# Fitting a nanobody to the putative HNH nuclease YajD

This site on YajD, a putative HNH nuclease from Bacillaceae, posed a problem of mixed chemistry. Leucines, a valine and aromatic rings offered nonpolar surface to bury, but acidic and basic side chains lay close by, and a binder could cover these only at the price of displacing their water.

Target sequence: MELQRIKELIREDNLVKFYQCPAWYGNNGIRQQALERDNYECQECKRQGKVSPAQNVHHLKEVKDFPELALVLDNTESVCINCHNKEHKRLEKYIRKKKPKFWNDERW

Starting nanobody: EVQLVESGGGLVKPGGSLRLSCAASGFTVRNSAVFWFRQAPGKEREFVSAIYGMFLELYADSVKGRFTISRDNAKNSLYLQMNSLRAEDTAVYYCVTLRRRRSRLDDYWGQGTLVTVSS

A model of the two together, with the target as the first chain:
């Protein structure tokens, strides 16, 4: 999927189409590559000394903010549903008044 | 230690061509996402192009069809062929890579190489 198409999907609030595309969800897509790289284990649980099966793959830098990183394997990690939900709730509580200007231009 | 060293910048007339090089060390370009970014005076850094994996090449709309990203895995180097150059392509061009560390994504930048497109 080309960068301009990802940007279109962001403007349309329709990233569902990105997550359904072959480059992400396909048999050799980035999601599958991340799961295999991570041995189907939740990486957050692993850092805490726990073993938990991964149920999804999330982006370290959000696609809506940095579409050029959407298909970068290193911008992904495998997570279990519990860690995914914790990260989602944390981001919802952190209210940003403006879009980040660059990948690591805020530290908090 | 990750290092990126750009070269090949210079002064060129509109319509001209220039080839930028980036020598990488401390990581392998074959196994990494590698990028060209640029920053014009008074502007924010702008994505230009990326190469990742065997077949994934991305381009900003402003350079698509005129610029070509490539790599030489044997020399561990990244290239940007810039054709049909325009005044708005004037910028410092940076070679960039990413490394995942724990739950963070760290970026590494070269020092940049200046491209000036002027009559």
């Amino acid at each position: 999927m080309e960068l301009q198409r990802i940007k279109e999907l962001i403007r349309e609030d329709n990233l569902v189409k990105f997550y359904q595309c072959p480059a992400w969800y396909g048999n050799n897509g980035i999601r599958q590559q991340a799961l295999e790289r991570d041995n189907y284990e939740c990486q957050e649980c692993k850092r805490q000394g726990k073993v938990s099966p991964a149920q999804n793959v999330h982006h370290l830098k959000e696609v809506k903010d940095f579409p050029e990183l959407a298909l970068v394997l290193d911008n992904t990690e495998s997570v279990c549903i519990n860690c995914h939900n914790k990260e989602h709730k944390r981001l919802e509580k952190y209210i940003r008044k403006k879009k980040p200007k660059f990948w690591n231009d805020e530290r908090w | 230690e990750v290092q990126l060293v750009e070269s090949g910048g210079g002064l060129v007339k509109p319509g001209g061509s220039l080839r930028l090089s980036c020598a990488a060390s401390g990581f392998t370009v074959r196994n990494s996402a590698v990028f060209w970014f640029r920053q014009a005076p008074g502007k924010e850094r702008e994505f230009v192009s990326a190469i990742y994996g065997m077949f994934l090449e991305l381009y900003a709309d402003s350079v698509k069809g005129r610029f070509t990203i490539s790599r030489d895995n044997a020399k561990n180097s990244l290239y940007l062929q810039m054709n049909s150059l325009r005044a708005e392509d004037t910028a410092v061009y940076y070679c960039v890579t990413l490394r995942r560390r724990r739950s963070r994504l760290d970026d590494y930048w070269g020092q940049g190489t200046l491209v000036t497109v002027s009559s």

Numbering runs sequentially along each chain and follows no antibody scheme. All structures and binding outcomes here were computational estimates, and none was measured. A script chose the mutations, and each trial was made on the running best, initially the starting nanobody. Mutated residues always belong to the binder.

1. The first trial was Y59->H + R100->D. Y59 grazed target L3. R100, in CDR3, lay against target L60 and D74, hydrogen-bonded to the T76 backbone and formed a salt bridge with E77, close to the positive R37 and R47. The result was a large predicted loss, with no reliable pose. Aspartate may have been repelled by the target's D74 and E77, although its effect was not isolated.

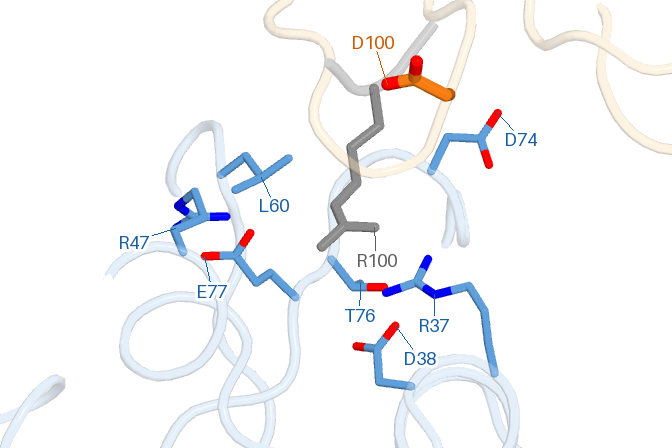
R100->D near target R37, R47, D74 and E77, with the old side chain gray, the new one orange and target residues blue. In every panel, a dashed line is a polar contact in that particular model; the text goes by what most predictions agree on, which may be fewer bonds.

2. L58->V + R100->K shortened a CDR2 leucine that brushed target M1, L3 and E68, and exchanged the arginine paired with target E77. The pair was expected to hurt. V58 rested on target L3, and binder Y52 gained a hydrogen bond to the target's E68 backbone. K100 kept the salt bridge but lost the bond to target T76, so charge alone may not have replaced arginine.

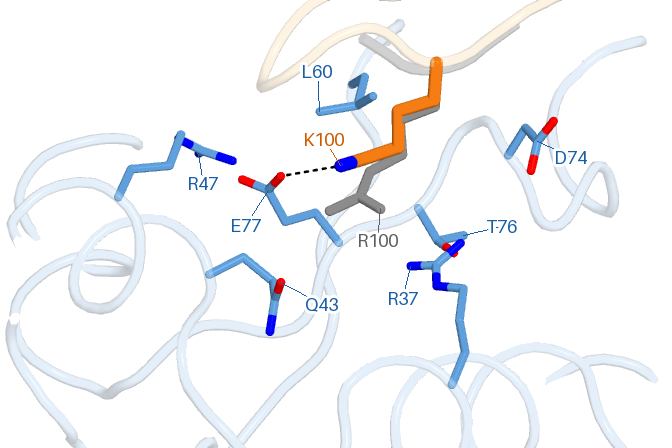
R100->K beside target R47, L60, D74, T76 and E77.

3. L98->N + L105->Q put amides in place of two CDR3 leucines. L98 had touched target W103, while L105 lay against target K61, D74 and N75 and bonded through its backbone to N104. A large predicted loss followed. The variant could not be placed with confidence, plausibly because polar groups were costly to bury where leucines had fitted.

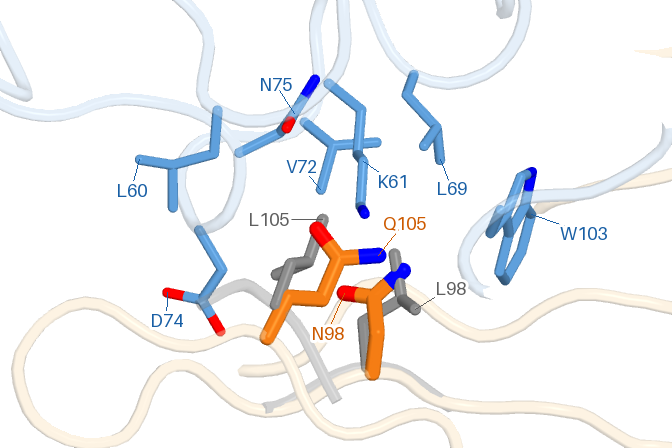
L98->N + L105->Q laid onto the earlier pose, among target K61, D74, N75 and W103.

4. R100->Q alone neutralized the residue lying near target E77, R37 and R47. It gave a predicted loss. Glutamine retained the contacts with target L60, D74 and the T76 backbone, and binder F35 picked up target V72, but the salt bridge was gone. That bridge apparently outweighed any relief from repulsion by the target's arginines.

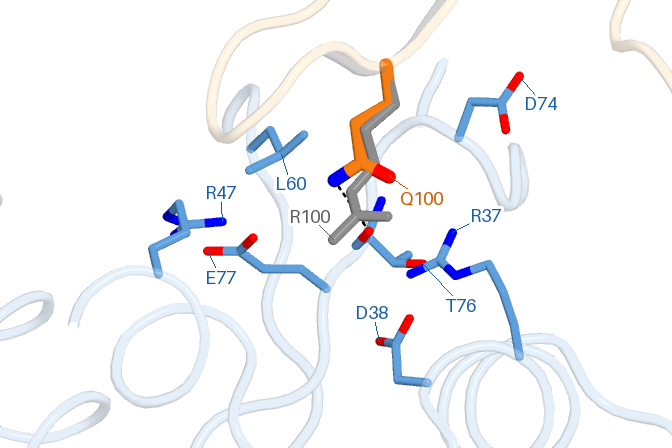
R100->Q with target R37, R47, L60, D74, T76 and E77.

5. F35->Y + R100->Y altered the CDR1 ring that sat on target L69 and W103, along with the arginine reaching target E77. This was expected to hurt greatly, and no dependable pose emerged. A hydroxyl in a nonpolar patch or a rigid ring in a charged one could each have been responsible.

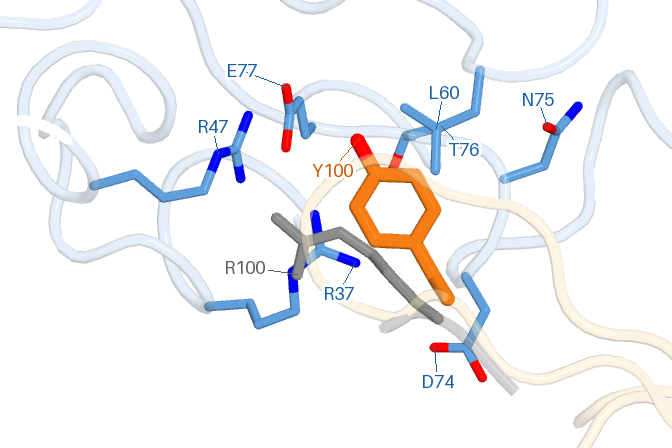
R100->Y laid onto the earlier pose, near target L60, D74 and E77.

6. L56->F + L105->N replaced the CDR2 leucine on target L71 and the CDR3 leucine against target K61, D74 and N75. The predicted loss was large, and the binding geometry uncertain. As in trial 3, an amide at position 105 may have sacrificed nonpolar packing, though the bulkier F56 could also have contributed.

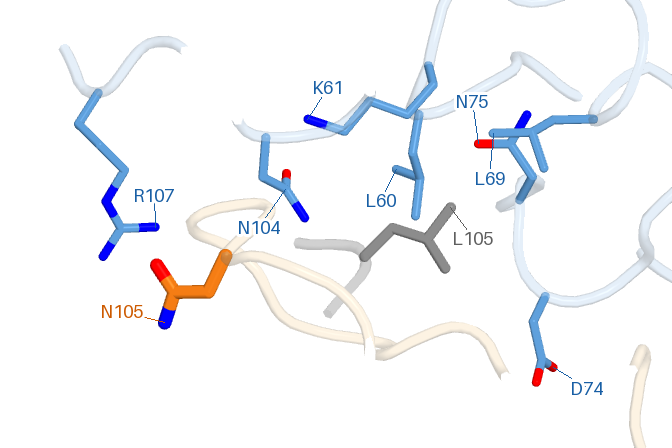
L105->N laid onto the earlier pose, by target K61, D74, N75 and N104.

7. R100->Q + S103->G again removed the partner of target E77, this time together with a CDR3 serine that skimmed target R47, L60 and E77. The pair brought a predicted gain and became the running best. Q100 now hydrogen-bonded to the backbones of both target D74 and T76, while G103 made only slight contact. Comparison with trial 4 credited glycine with the difference, perhaps because its flexibility let the loop seat the glutamine better.

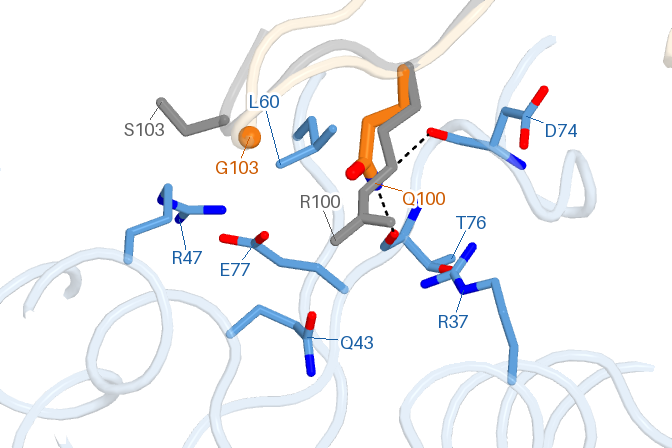
R100->Q + S103->G among target R47, L60, D74, T76 and E77.

8. F35->T + L58->R changed the ring on target L69 and W103 and the leucine now resting on target L3. A large loss was predicted. The pose shifted: R58 met target W108 and bonded to its backbone, while T35 only grazed that residue. Despite new contacts elsewhere, including a salt bridge from binder R99 to target D74, framework F37 left target W103, and framework F47 left target L3 and E68. The additions seemed poor compensation for the lost aromatic packing.

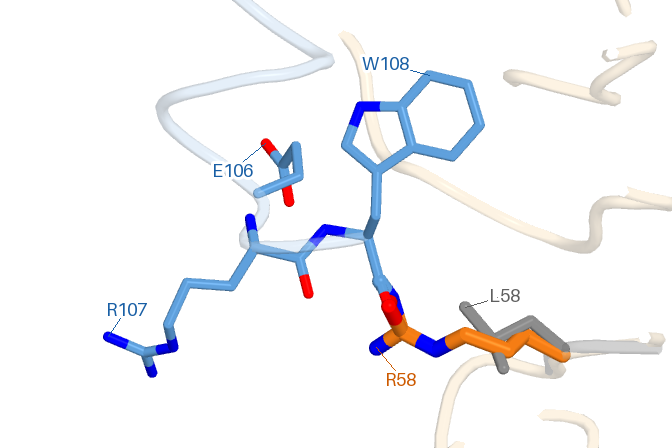
L58->R near target E106, R107 and W108, with the old binder laid onto the new pose.

9. G103->H added a ring where glycine had scarcely reached target R47, L60 and E77. This single mutation was expected to hurt greatly. Histidine nevertheless lay against target R47 and hydrogen-bonded to it, so the contacts did not explain the outcome. Glycine's backbone freedom may have mattered more than an added interaction.

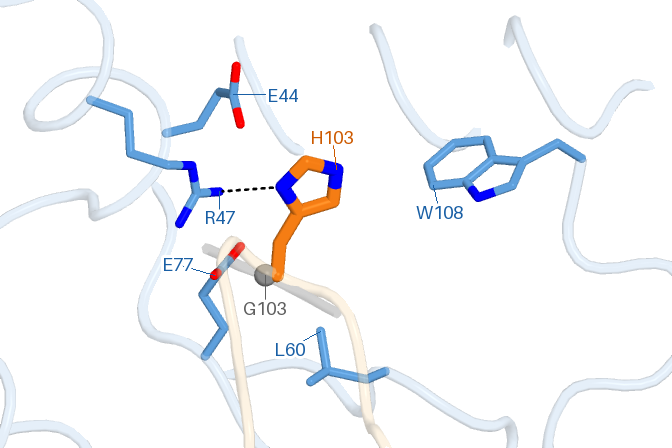
G103->H beside target E44, R47, L60 and E77.

10. G103->W + L105->Q enlarged the same lightly engaged glycine and replaced the leucine against target K61, D74 and N75. The outcome was a large predicted loss, without a trustworthy pose. Either mutation could have caused it, since both a ring at binder position 103 and an amide at 105 had accompanied earlier losses.

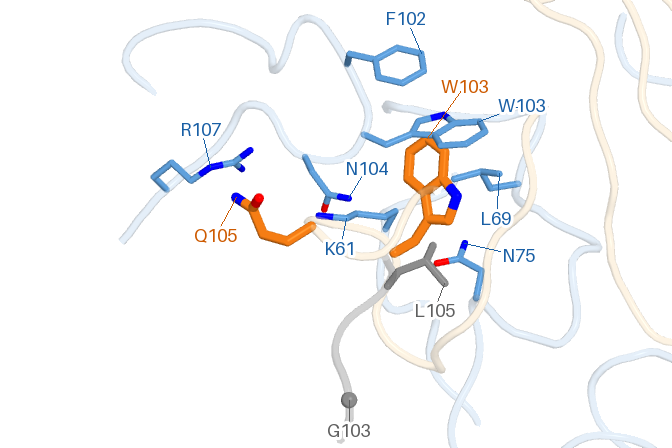
G103->W + L105->Q laid onto the earlier pose, with target K61, L69, N75, F102 and W103.

11. F35->W + D107->N involved two neighbors of target W103. F35 also touched target L69, and D107, in CDR3, hydrogen-bonded to target N104. Predicted binding fell steeply. No convincing arrangement was found; the larger indole may have crowded the site, but the two effects could not be separated.

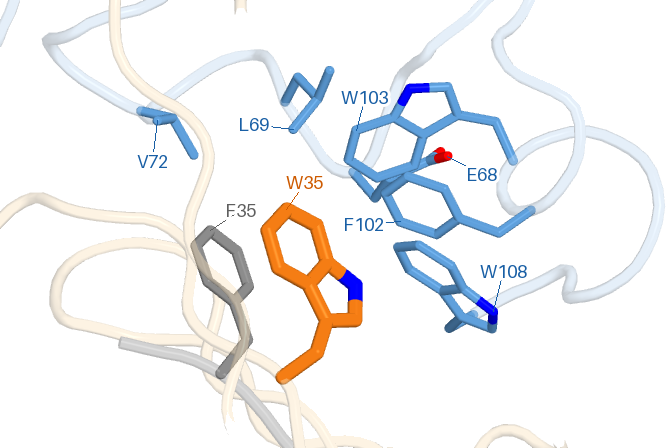
F35->W near target L69, V72, F102 and W103.

12. R104->Y + D107->S replaced an arginine at the fringe of target L60 and the aspartate contacting target W103 and N104. Predicted binding was essentially unchanged, and the running best stood. Y104 found no steady partner, while S107 lay on target F102 and W103. Framework E44 and R45 engaged that same target loop, as binder F37, V96 and L105 each lost a contact with it. These exchanges may have roughly cancelled.

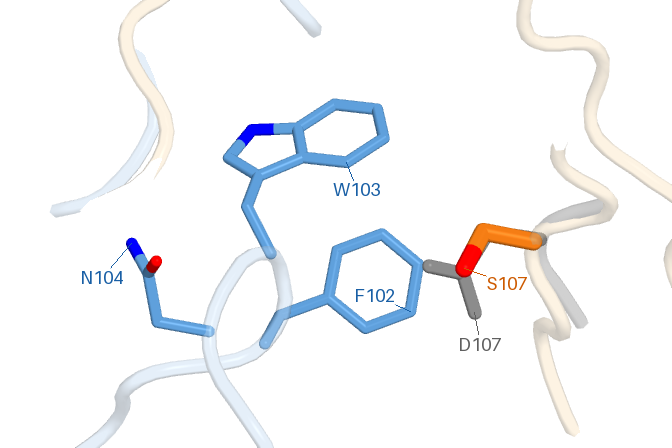
D107->S with target F102, W103 and N104.

13. F35->Y + L58->R added a hydroxyl to the ring on target L69 and W103 and a charge to the position touching target L3. Together they were expected to hurt severely, and the pose was unresolved. Each had appeared in an earlier losing pair, consistent with a preference for nonpolar side chains here, but neither was tested alone.

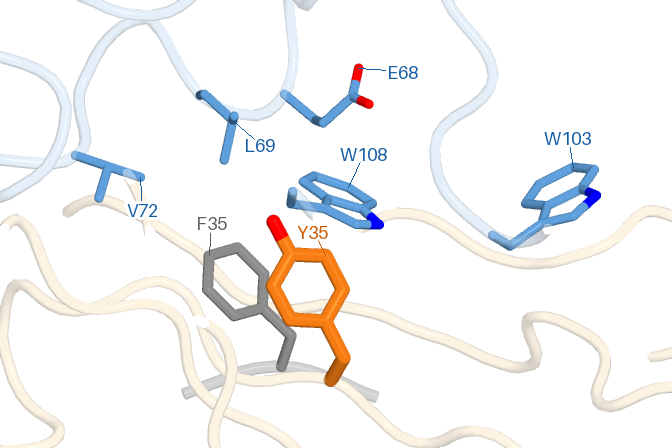
F35->Y beside target E68, L69, V72 and W103.

14. In Y52->W + R102->P, the outgoing CDR2 tyrosine had rested on target V72 and the CDR3 arginine on target R47. The trial gave a large predicted loss and no credible pose. Tryptophan may have been too bulky, or proline may have restricted the loop next to binder G103.

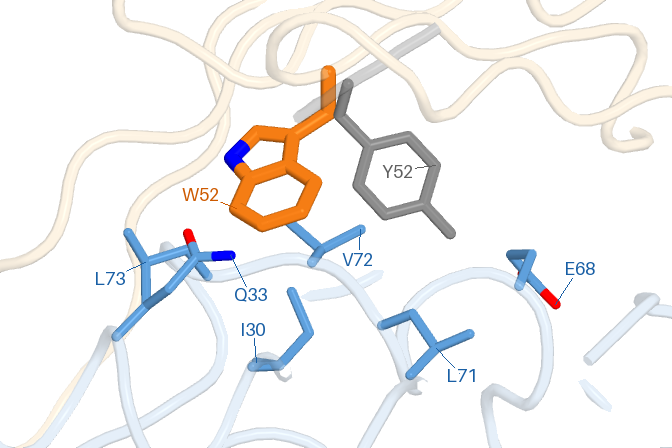
Y52->W near target E68, L71, V72 and L73.

15. A33->V + F35->R changed two CDR1 residues, the first touching target V72 and the second target L69 and W103. A heavy predicted loss resulted, leaving the binder's placement in doubt. Burying a charge in this hydrophobic patch was a likely cost, and valine may have added crowding.

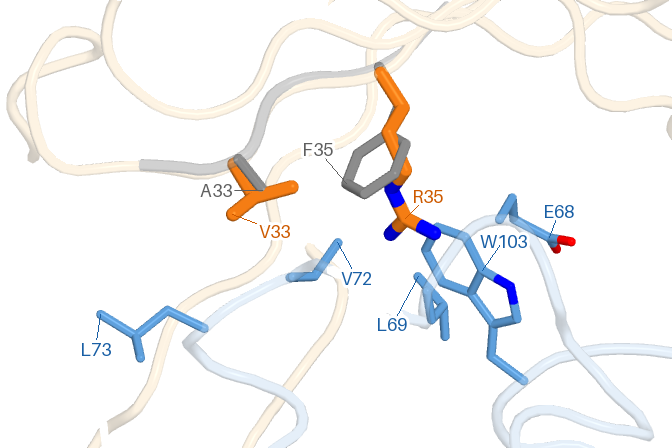
A33->V + F35->R laid onto the earlier pose, by target L69, V72 and W103.

16. Y52->I + R99->K exchanged the tyrosine on target V72 and a CDR3 arginine that just reached target D74. The mutations were expected to help, and both were carried forward. I52 still lay on target V72, and K99 remained marginal, so the contacts offered no clear explanation. A compact aliphatic side chain may have suited the valine better, but neither mutation could be credited alone.

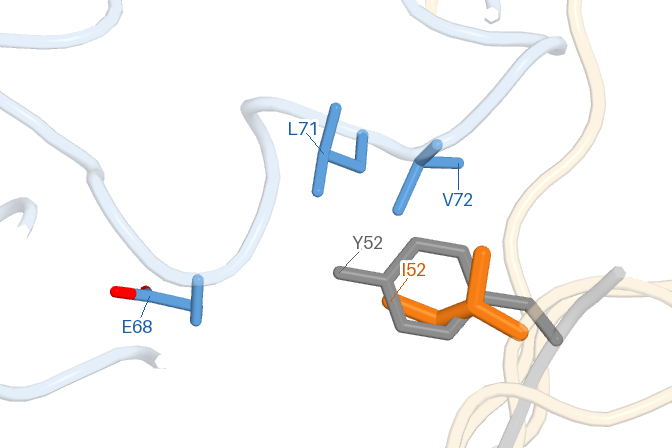
Y52->I with target E68, L71 and V72.

17. L56->H + Y59->I altered the CDR2 leucine on target L71 and the tyrosine at the edge of target L3. There was little predicted change, and neither was kept. H56 only brushed target M1 and L71, and I59 had no lasting contact. Binder I52 gained target L71 and binder L58 gained target E68, which may have made up for the missing leucine.

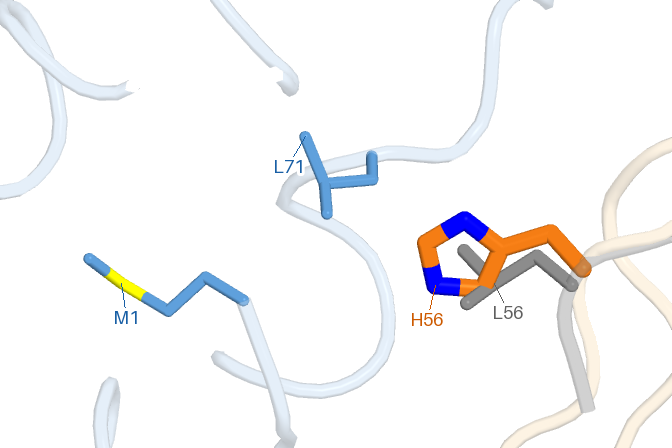
L56->H beside target M1 and L71.

18. F35->L + R102->Y replaced the ring on target L69 and W103 and an arginine by then only skimming target R47. A loss was predicted. Y102 stayed as peripheral as the arginine, whereas L35 lost target W103 and hardly reached L69. Hydrophobicity alone therefore seemed insufficient at position 35, where the reach and flat face of phenylalanine probably counted too.

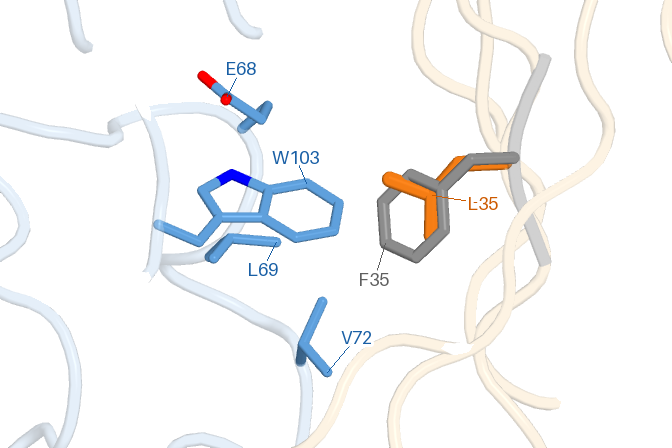
F35->L near target E68, L69, V72 and W103.

19. L98->V shortened the CDR3 leucine that lay against target L69 and W103. It produced a predicted gain and was retained. V98 kept target W103 and added F102, while binder L105 took up the contact with target L69. The smaller, still nonpolar side chain probably let the target's two rings settle more closely against the binder.

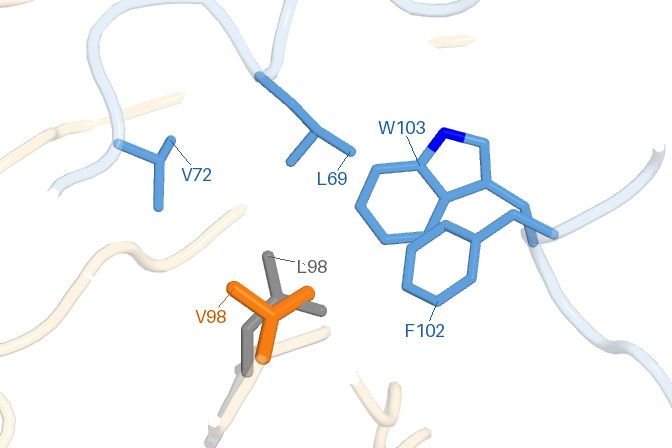
L98->V among target L69, V72, F102 and W103.

The best design overall came from trial 19 and carried Y52->I + L98->V + R99->K + R100->Q + S103->G. It showed a large predicted gain over the start, with a confidently modelled interface.

Final nanobody: EVQLVESGGGLVKPGGSLRLSCAASGFTVRNSAVFWFRQAPGKEREFVSAIIGMFLELYADSVKGRFTISRDNAKNSLYLQMNSLRAEDTAVYYCVTVKQRRGRLDDYWGQGTLVTVSS

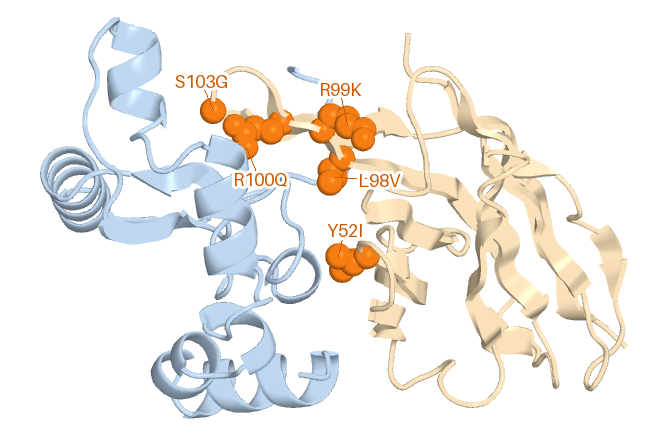
The final complex, with the target pale blue, the binder pale orange and side chains differing from the start as orange spheres.

The predictions favored a closely fitted nonpolar surface around target W103, supplied by binder F35, F37, V96, V98 and W109. Valine was preferred to leucine at 98. Phenylalanine at 35 and leucine at 105, both touching target L69, appeared worth preserving, although their replacements were only tested in pairs. Binder A33 and I52 covered target V72, while framework F47 lay on target L3 and E68 and framework K64 paired with target E2.

At the charged edge, the predictions favored glutamine at binder position 100, bonded to the target's D74 and T76 backbone, but only with glycine at 103. With serine there, arginine did better. Binder positions 56, 59, 104 and 107 tolerated some variation. The changes to avoid were those that accompanied predicted losses: polar, larger or smaller residues at 35, amides at 98 or 105, arginine at 58, and rings in place of G103, even when they added contacts.